The target is the C-terminal regulatory domain of QsdR, a TetR-family protein from Rhodococcus erythropolis.

Target sequence: MQGIATQLPVTCSIRWRAERGEWALEECGGSGASRVVDVLTYHARATIETEFFRTYLTREPQKALCILTTGLGPIQGTMVESVRRLIEAEIPEQIRPDLPVEDMAYLLVRVGESFIYNDLLTGGTPDTEKARLAFRLILSRD

The site is largely helical, with strands along one edge. It offers aromatic and aliphatic surfaces interspersed with charged side chains. The binder is a 63-residue minibinder whose two helices are joined by an acidic loop.

Starting binder sequence: QKRLEVERKLKRTYVKSLEFAKKVDDDDDDDDDDDDDDSRKLMPKVVNFQYKFFRFLNSIADQ

Computed backbone of the complex, before any changes:
């Protein structure tokens, strides 16, 4: 019950560094479900805000969706596998006996895609904060 | 050991991703042979963006 602990960083933040072409961990706070939510949320934010990514989506929406979100190429499956490994490392206690962890990872990936690519999918607006809320809802025990 | 296996798999995925993306571009039948638009320059960046994220996620998971 130390007030000092509540003043430490409680989030995990990452950033795409365009000048280096790399993702960087800027703060490594929080744990468990909170870290999974934060990592996925920051990825969604970067994907929505990064100009070369958005330019490609806008100019070649069919190619982009094919490459990024279908099983015809390897990207979508690799995202699911990478998220599955993150779940196993950060929240193994939330792995359900009635839902394989790969299916939980698949759900999170598809939910993120729905908000990241909302403009391509429905003509709406990509929305990082709705993605964050959805990740929290899926990963909430309550 | 496990880390090396994951890294090798991710590199294979990166190469396969570029190959698939180039195939998608080639099947488009865009015959403009003189001036590649910015879209063809952007596709490798998009694939690299995702590949680098996969490496980053797996490095966190390996902690």
């Amino acid at each position: 019950m130390q007030g000092i602990a509540t003043q430490l960083p409680v989030t995990c933040s990452i950033r795409w560094r365009a000048e280096r072409g790399e993702w960087a961990l800027e703060e490594c706070g929080g744990s468990g479900a909170s870290r999974v939510v934060d990592v996925l949320t920051y990825h969604a934010r970067a994907t929505i805000e990064t100009e070369f990514f958005r330019t490609y989506l806008t100019r070649e929406p069919q190619k982009a969706l094919c490459i990024l979100t279908t099983g015809l190429g390897p990207i979508q499956g690799t995202m699911v596998e990478s998220v599955r490994r993150l779940i196993e490392a950060e929240i193994p206690e939330q792995i359900r006996p009635d839902l394989p962890v790969e299916d939980m990872a698949y759900l999170l990936v598809r939910v993120g895609e729905s908000f990241i690519y909302n403009d391509l999918l429905t003509g709406g607006t990509p929305d990082t904060e709705k993605a964050r809320l959805a990740f929290r809802l899926i990963l909430s025990r309550d | 050991q496990k880390r090396l296996e994951v890294e090798r798999k991710l590199k294979r995925t990166y190469v396969k991703s570029l190959e698939f993306a180039k195939k998608v571009d080639d099947d488009d039948d865009d015959d403009d042979d003189d001036d590649d638009d910015d879209s063809r320059k952007l596709m490798p960046k998009v694939v690299n963006f995702q590949y680098k994220f996969f490496r980053f996620l797996n490095s966190i998971a390996d902690q």

Nothing here has been assayed: all structures and all effects on binding are computed predictions. Each trial mutates the binder and is compared with the baseline, the best design up to that point.

## Trial 1: Asn48Tyr

With Asn48Tyr, the binder is predicted to hold the target more tightly. On the second helix, Asn48 only grazes target Trp16 and Gly21, and tyrosine grazes Gly21 alone. Nearby, binder Lys52 gains contact with target Glu22 but loses its hydrogen bond to the Gly21 backbone. These contacts do not explain the improvement. Tyr48 enters the baseline.

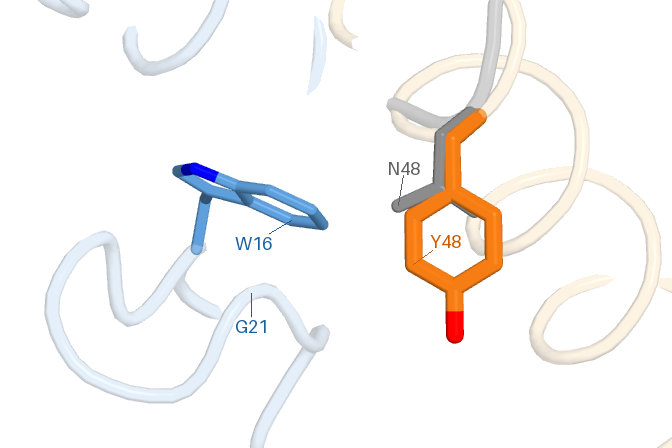
Asn48Tyr beside target Trp16 and Gly21, with the old side chain gray, the new one orange and target residues blue. Only one of the repeated predictions is pictured each time, with dashes for its possible hydrogen bonds; the discussion ignores those that don't recur across predictions.

## Trial 2: Lys9Trp, Pro44Ala, Phe53Met

The computed verdict on Lys9Trp, Pro44Ala and Phe53Met is stabilizing for binding. On the first helix, Lys9 has no lasting partner, whereas tryptophan lays its broad ring against target Thr78 and Glu81. Position 44 makes no steady contact either way, though alanine generally suits a helix better than proline. Met53 retains target Trp23 and His43 but gives up Val39 and Met79.

Added buried surface and a steadier second helix are both plausible causes, but no mutation can be credited alone. All three are carried forward.

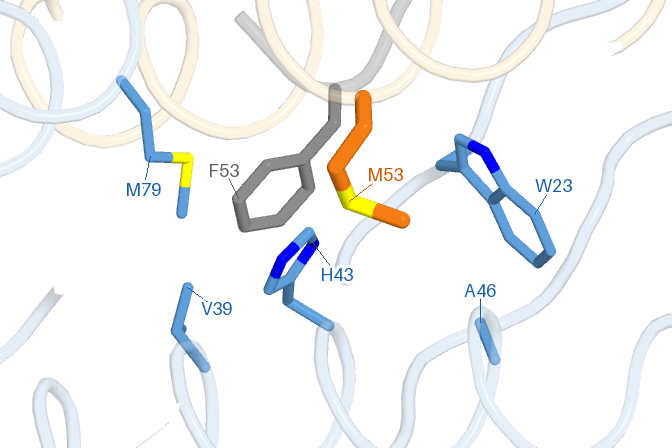
Phe53Met with target Trp23, Val39, His43, Ala46 and Met79.

## Trial 3: Leu42Pro, Asn58Arg, Ala61Glu

Leu42Pro, Asn58Arg and Ala61Glu together appear strongly unfavorable to predicted binding. In the baseline, Leu42 nestles among target Phe52, Thr55, Tyr56 and Arg59, Asn58 hydrogen-bonds to target Ser82 and Arg85, and Ala61 touches that arginine. The variant cannot be placed reliably, so its contacts are unknown. Proline may distort the second helix, and Arg58 may repel target Arg85. The baseline stands.

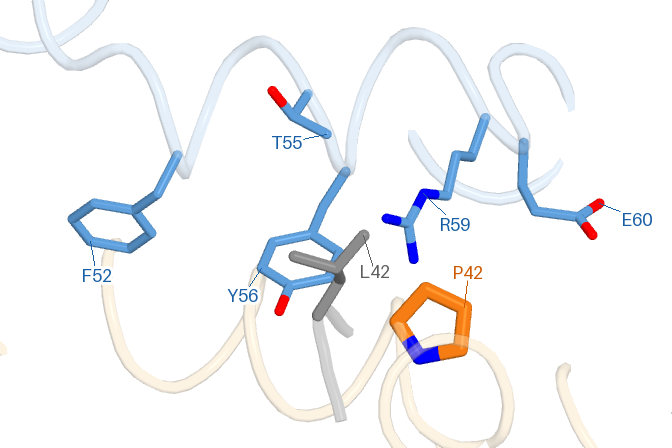
Leu42Pro with target Phe52, Thr55, Tyr56, Arg59 and Glu60.

## Trial 4: Asp36Ala, Lys52Gln, Ile60Val

With Asp36Ala, Lys52Gln and Ile60Val, the binder is expected to bind much like the baseline. Position 36 has no regular partner before or after. Gln52 gives up lysine's contacts with the target strands, including a salt bridge to Glu22, while the smaller Val60 still reaches target Val39 and Leu86. New contacts elsewhere, such as binder Gln63 hydrogen-bonding to target Arg35, may compensate. None of the mutations is kept.

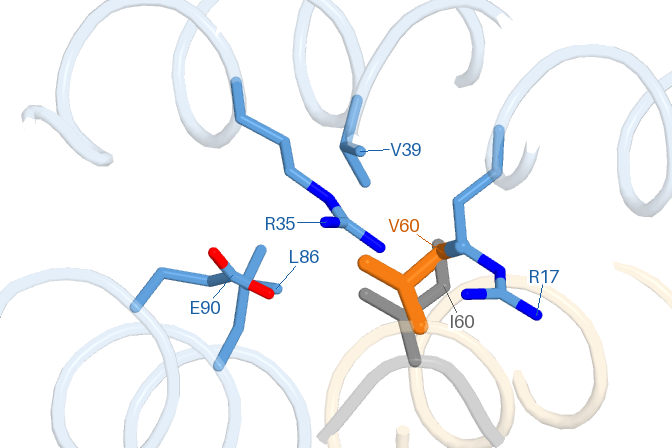
Ile60Val with target Arg17, Arg35, Val39, Leu86 and Glu90.

## Trial 5: Ser17Ala, Phe54Leu, Phe56Thr

For Ser17Ala, Phe54Leu and Phe56Thr, the modelled effect is neutral. Ala17 adds target Pro74 to its contact with Ile75. Leu54 keeps target Thr78 and Met79 but loses Ile75. Thr56 leaves the strand surface of target Ile14, Trp23, Ala24 and Leu25 and touches Tyr42 instead. Gains along the first helix may offset the removal of two rings. The baseline is unchanged.

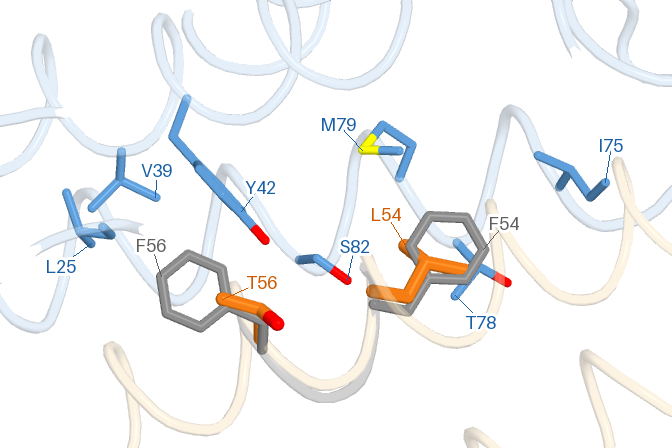
Phe56Thr and Phe54Leu with target Leu25, Val39, Tyr42, Ile75, Thr78, Met79 and Ser82.

## Trial 6: Gln63Pro

Gln63Pro seems inconsequential for predicted binding. The binder's final residue loses its hydrogen bond to target Glu90, and proline finds no replacement. A bond at a flexible chain end is probably worth little, and a proline there has no helix to interrupt. Gln63 stays.

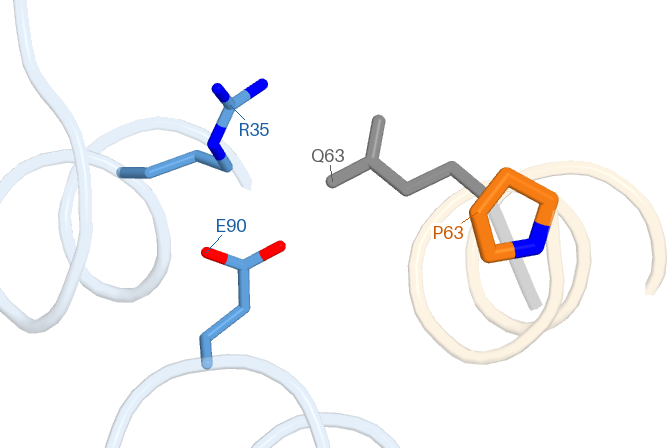
Gln63Pro with target Arg35 and Glu90.

## Trial 7: Phe20Leu

Phe20Leu is predicted to loosen the binder's grip. From the first helix, Phe20 covers target Cys66, Ile67, Leu72 and Gly73, where a helix runs into a loop. Leucine reaches only Ile67 and Leu72, and binder Val24 also loses Ile67. Despite new contacts around target Pro74, the smaller side chain seems to leave this hydrophobic patch underfilled. Phe20 is retained.

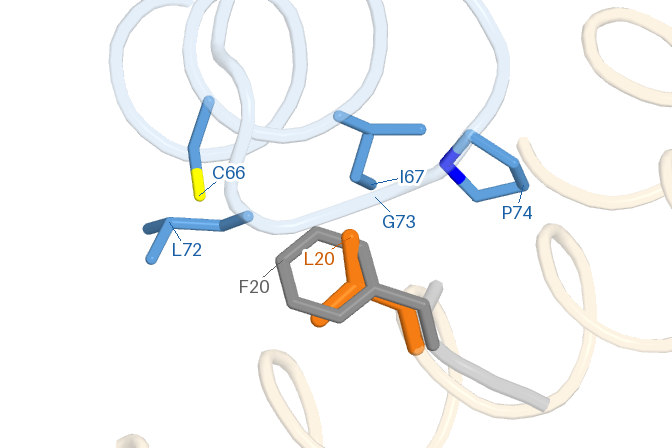
Phe20Leu with target Cys66, Ile67, Leu72, Gly73 and Pro74.

## Trial 8: Asp28Glu

The computed verdict on Asp28Glu is neutral. In the binder's loop, Asp28 forms a salt bridge with target Lys63 but sits near the like-charged Glu60. Glutamate still touches Lys63, shedding both the bridge and the repulsion, while binder Asp36 now approaches target Glu60. These effects may cancel or simply be weak. Asp28 remains.

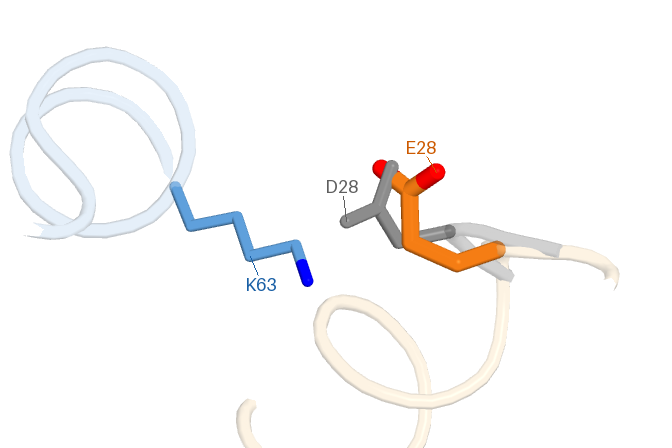
Asp28Glu beside target Lys63.

## Trial 9: Lys45Gln

Lys45Gln appears to make little difference to modelled binding. Both side chains rest against target Phe52 from the second helix. Their hydrocarbon stems probably supply the contact, leaving the positive charge dispensable. The baseline keeps lysine.

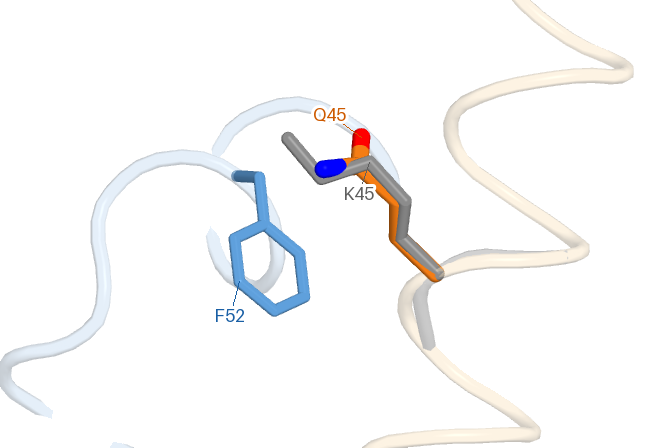
Lys45Gln beside target Phe52.

## Trial 10: Phe20Met, Phe49Tyr, Leu57Phe

With Phe20Met, Phe49Tyr and Leu57Phe, the binder is expected to bind far more loosely. Met20 preserves the partners of Phe20. Phe49 sits in a pocket lined by target Trp23, Ala46, Thr47, Thr50, Phe52 and Phe53; tyrosine hydrogen-bonds to Thr47 but loses Ala46 and Thr50. Phe57 extends beyond target Met79 and Ser82 to Val39, Leu40, His43 and Val83.

More contacts need not mean a better fit. Burying a hydroxyl or crowding in a ring could be costly, though no single cause is isolated. All three mutations are dropped.

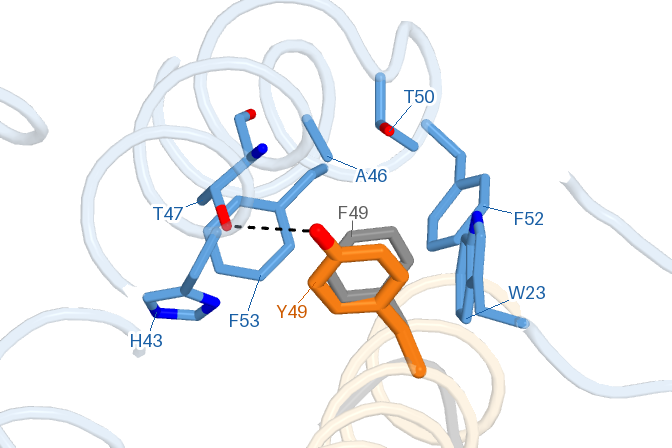
Phe49Tyr with target Trp23, His43, Ala46, Thr47, Thr50, Phe52 and Phe53.

## Trial 11: Lys52Gln

On its own, Lys52Gln is neutral for predicted binding. Lysine lies against target Trp16 and Trp23, hydrogen-bonds to the Gly21 backbone and pairs with Glu22. Glutamine merely touches Gly21 and Glu22. As trial 4 also suggests, these polar links seem dispensable, perhaps because water competes for them. Lys52 stays.

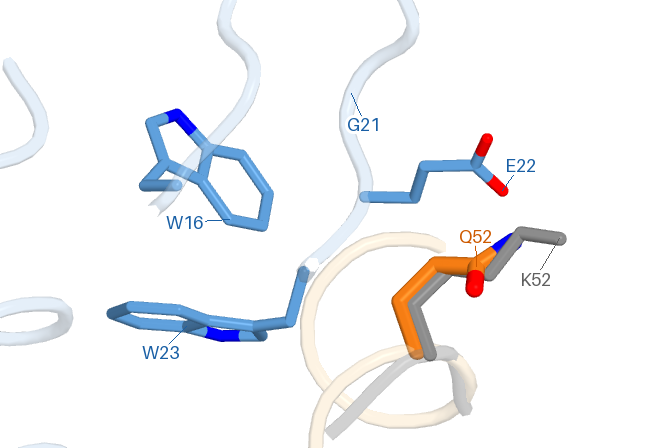
Lys52Gln with target Trp16, Gly21, Glu22 and Trp23.

## Trial 12: Leu57Ile

Leu57Ile seems to leave computed binding where it was. Isoleucine maintains the contacts with target Met79 and Ser82 and adds Leu86. This part of the target helix apparently accepts either shape of a medium-sized aliphatic side chain. Leu57 is retained.

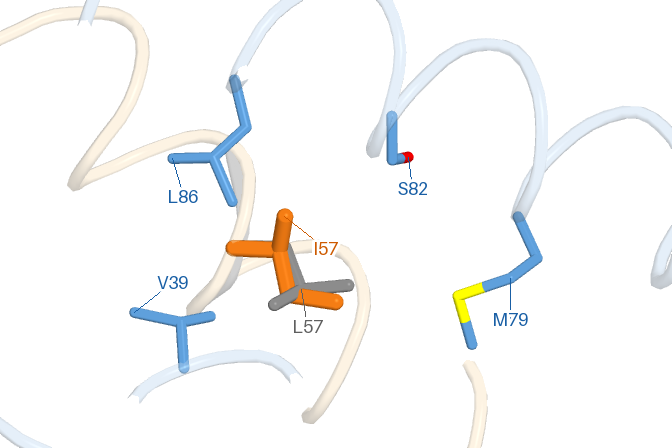
Leu57Ile with target Val39, Met79, Ser82 and Leu86.

## Trial 13: Val24Tyr, Val46Pro, Arg55Asn

Val24Tyr, Val46Pro and Arg55Asn are predicted to weaken binding greatly. Beforehand, Val24 meets target Lys63 and Ile67, Val46 fits among target Phe52, Phe53, Tyr56 and Leu68, and Arg55 pairs with target Glu22. The variant yields no dependable binding arrangement. Proline lacks the backbone hydrogen a helix needs, making it a likely culprit, although bulky Tyr24 or the loss of Arg55 may contribute. The baseline stands.

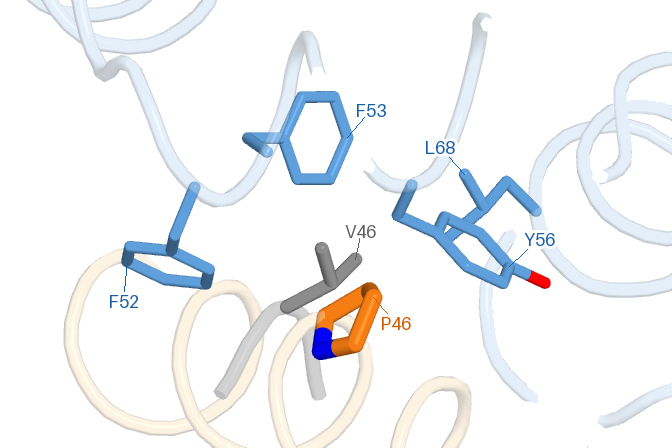
Val46Pro with target Phe52, Phe53, Tyr56 and Leu68.

## Trial 14: Ser17Ala, Gln50Lys, Met53Phe

The modelled verdict on Ser17Ala, Gln50Lys and Met53Phe is neutral. Ala17 again adds target Pro74. Lys50 preserves glutamine's contacts with target Leu68 and Ile75 and hydrogen-bonds to His43. The restored Phe53 regains target Val39 and Met79, while binder Leu57 loses Met79. This hints that methionine was not essential to the gain in trial 2, though the accompanying mutations leave that uncertain. None is adopted.

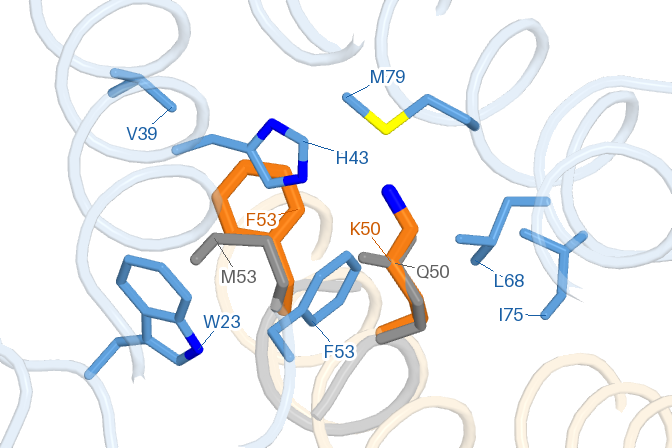
Gln50Lys and Met53Phe with target Trp23, Val39, His43, Phe53, Leu68, Ile75 and Met79.

## Trial 15: Lys45Arg, Phe54Tyr, Asn58Ser

Lys45Arg, Phe54Tyr and Asn58Ser together appear unfavorable to predicted binding. Arg45 touches target Phe52 as lysine does. Tyr54 keeps target Thr78 and Met79 but trades nonpolar contact with Ile75 for a hydrogen bond to its backbone. The shorter Ser58 still bonds to target Arg85 but loses Ser82. Either the added hydroxyl at 54 or the lost bond at 58 could account for the decline. The baseline is unchanged.

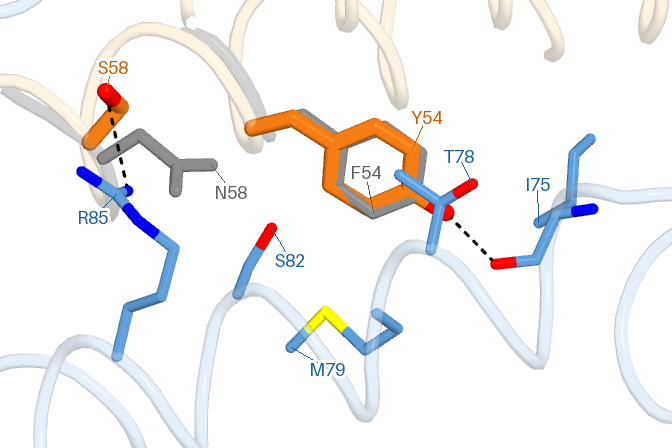
Phe54Tyr and Asn58Ser with target Ile75, Thr78, Met79, Ser82 and Arg85.

## Trial 16: Thr13Val

With Thr13Val, the binder is expected to bind just like the baseline. These similarly shaped side chains both meet target Thr78 from the first helix, suggesting that shape matters more here than the hydroxyl. Thr13 remains.

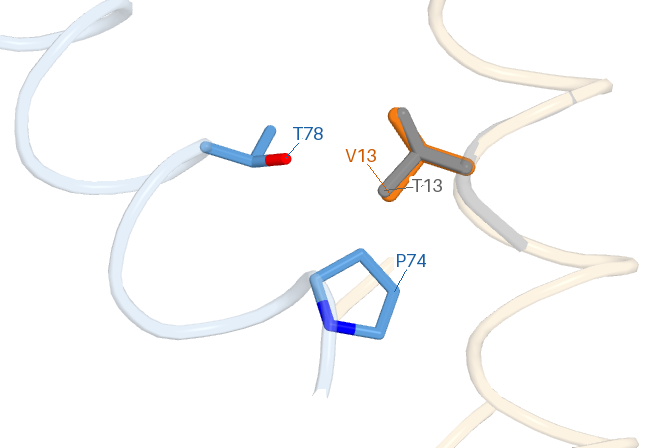
Thr13Val with target Pro74 and Thr78.

## What this target wants

The best design is the one from trial 2, carrying Lys9Trp, Pro44Ala, Asn48Tyr and Phe53Met. It is predicted to bind better than the starting design, with a confidently modelled interface.

Final binder sequence: QKRLEVERWLKRTYVKSLEFAKKVDDDDDDDDDDDDDDSRKLMAKVVYFQYKMFRFLNSIADQ

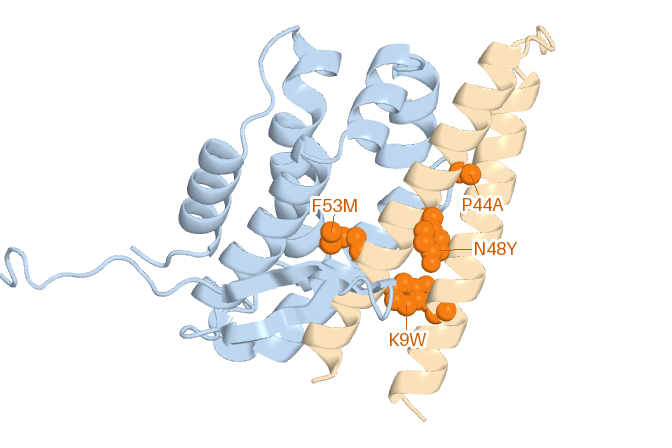
The final complex, with the target pale blue, the binder pale orange and side chains that differ from the start as orange spheres.

The predictions favor a mostly hydrophobic interface on two unbroken helices. On the binder's first helix, position 20 prefers phenylalanine to leucine over the target's Cys66 to Gly73 patch. On the second, aliphatic Leu42 and Val46 and aromatic Phe49 surround target Phe52, while medium-sized hydrophobic residues at 53, 57 and 60 and a nonpolar side chain at 54 extend the contact. Asn58 supplies hydrogen bonds to target Ser82 and Arg85. Tyr48 helps for unclear reasons, and Trp9 and Ala44 are supported only as part of a group.

Binder positions 13, 28, 45, 52 and 63 tolerate the substitutions tried, with no predicted gain. The models argue against shrinking Phe20 to leucine. Less firmly, because these mutations came in groups, they discourage prolines at 42 or 46, tyrosines at 49 or 54, a ring at 57 and replacing Asn58.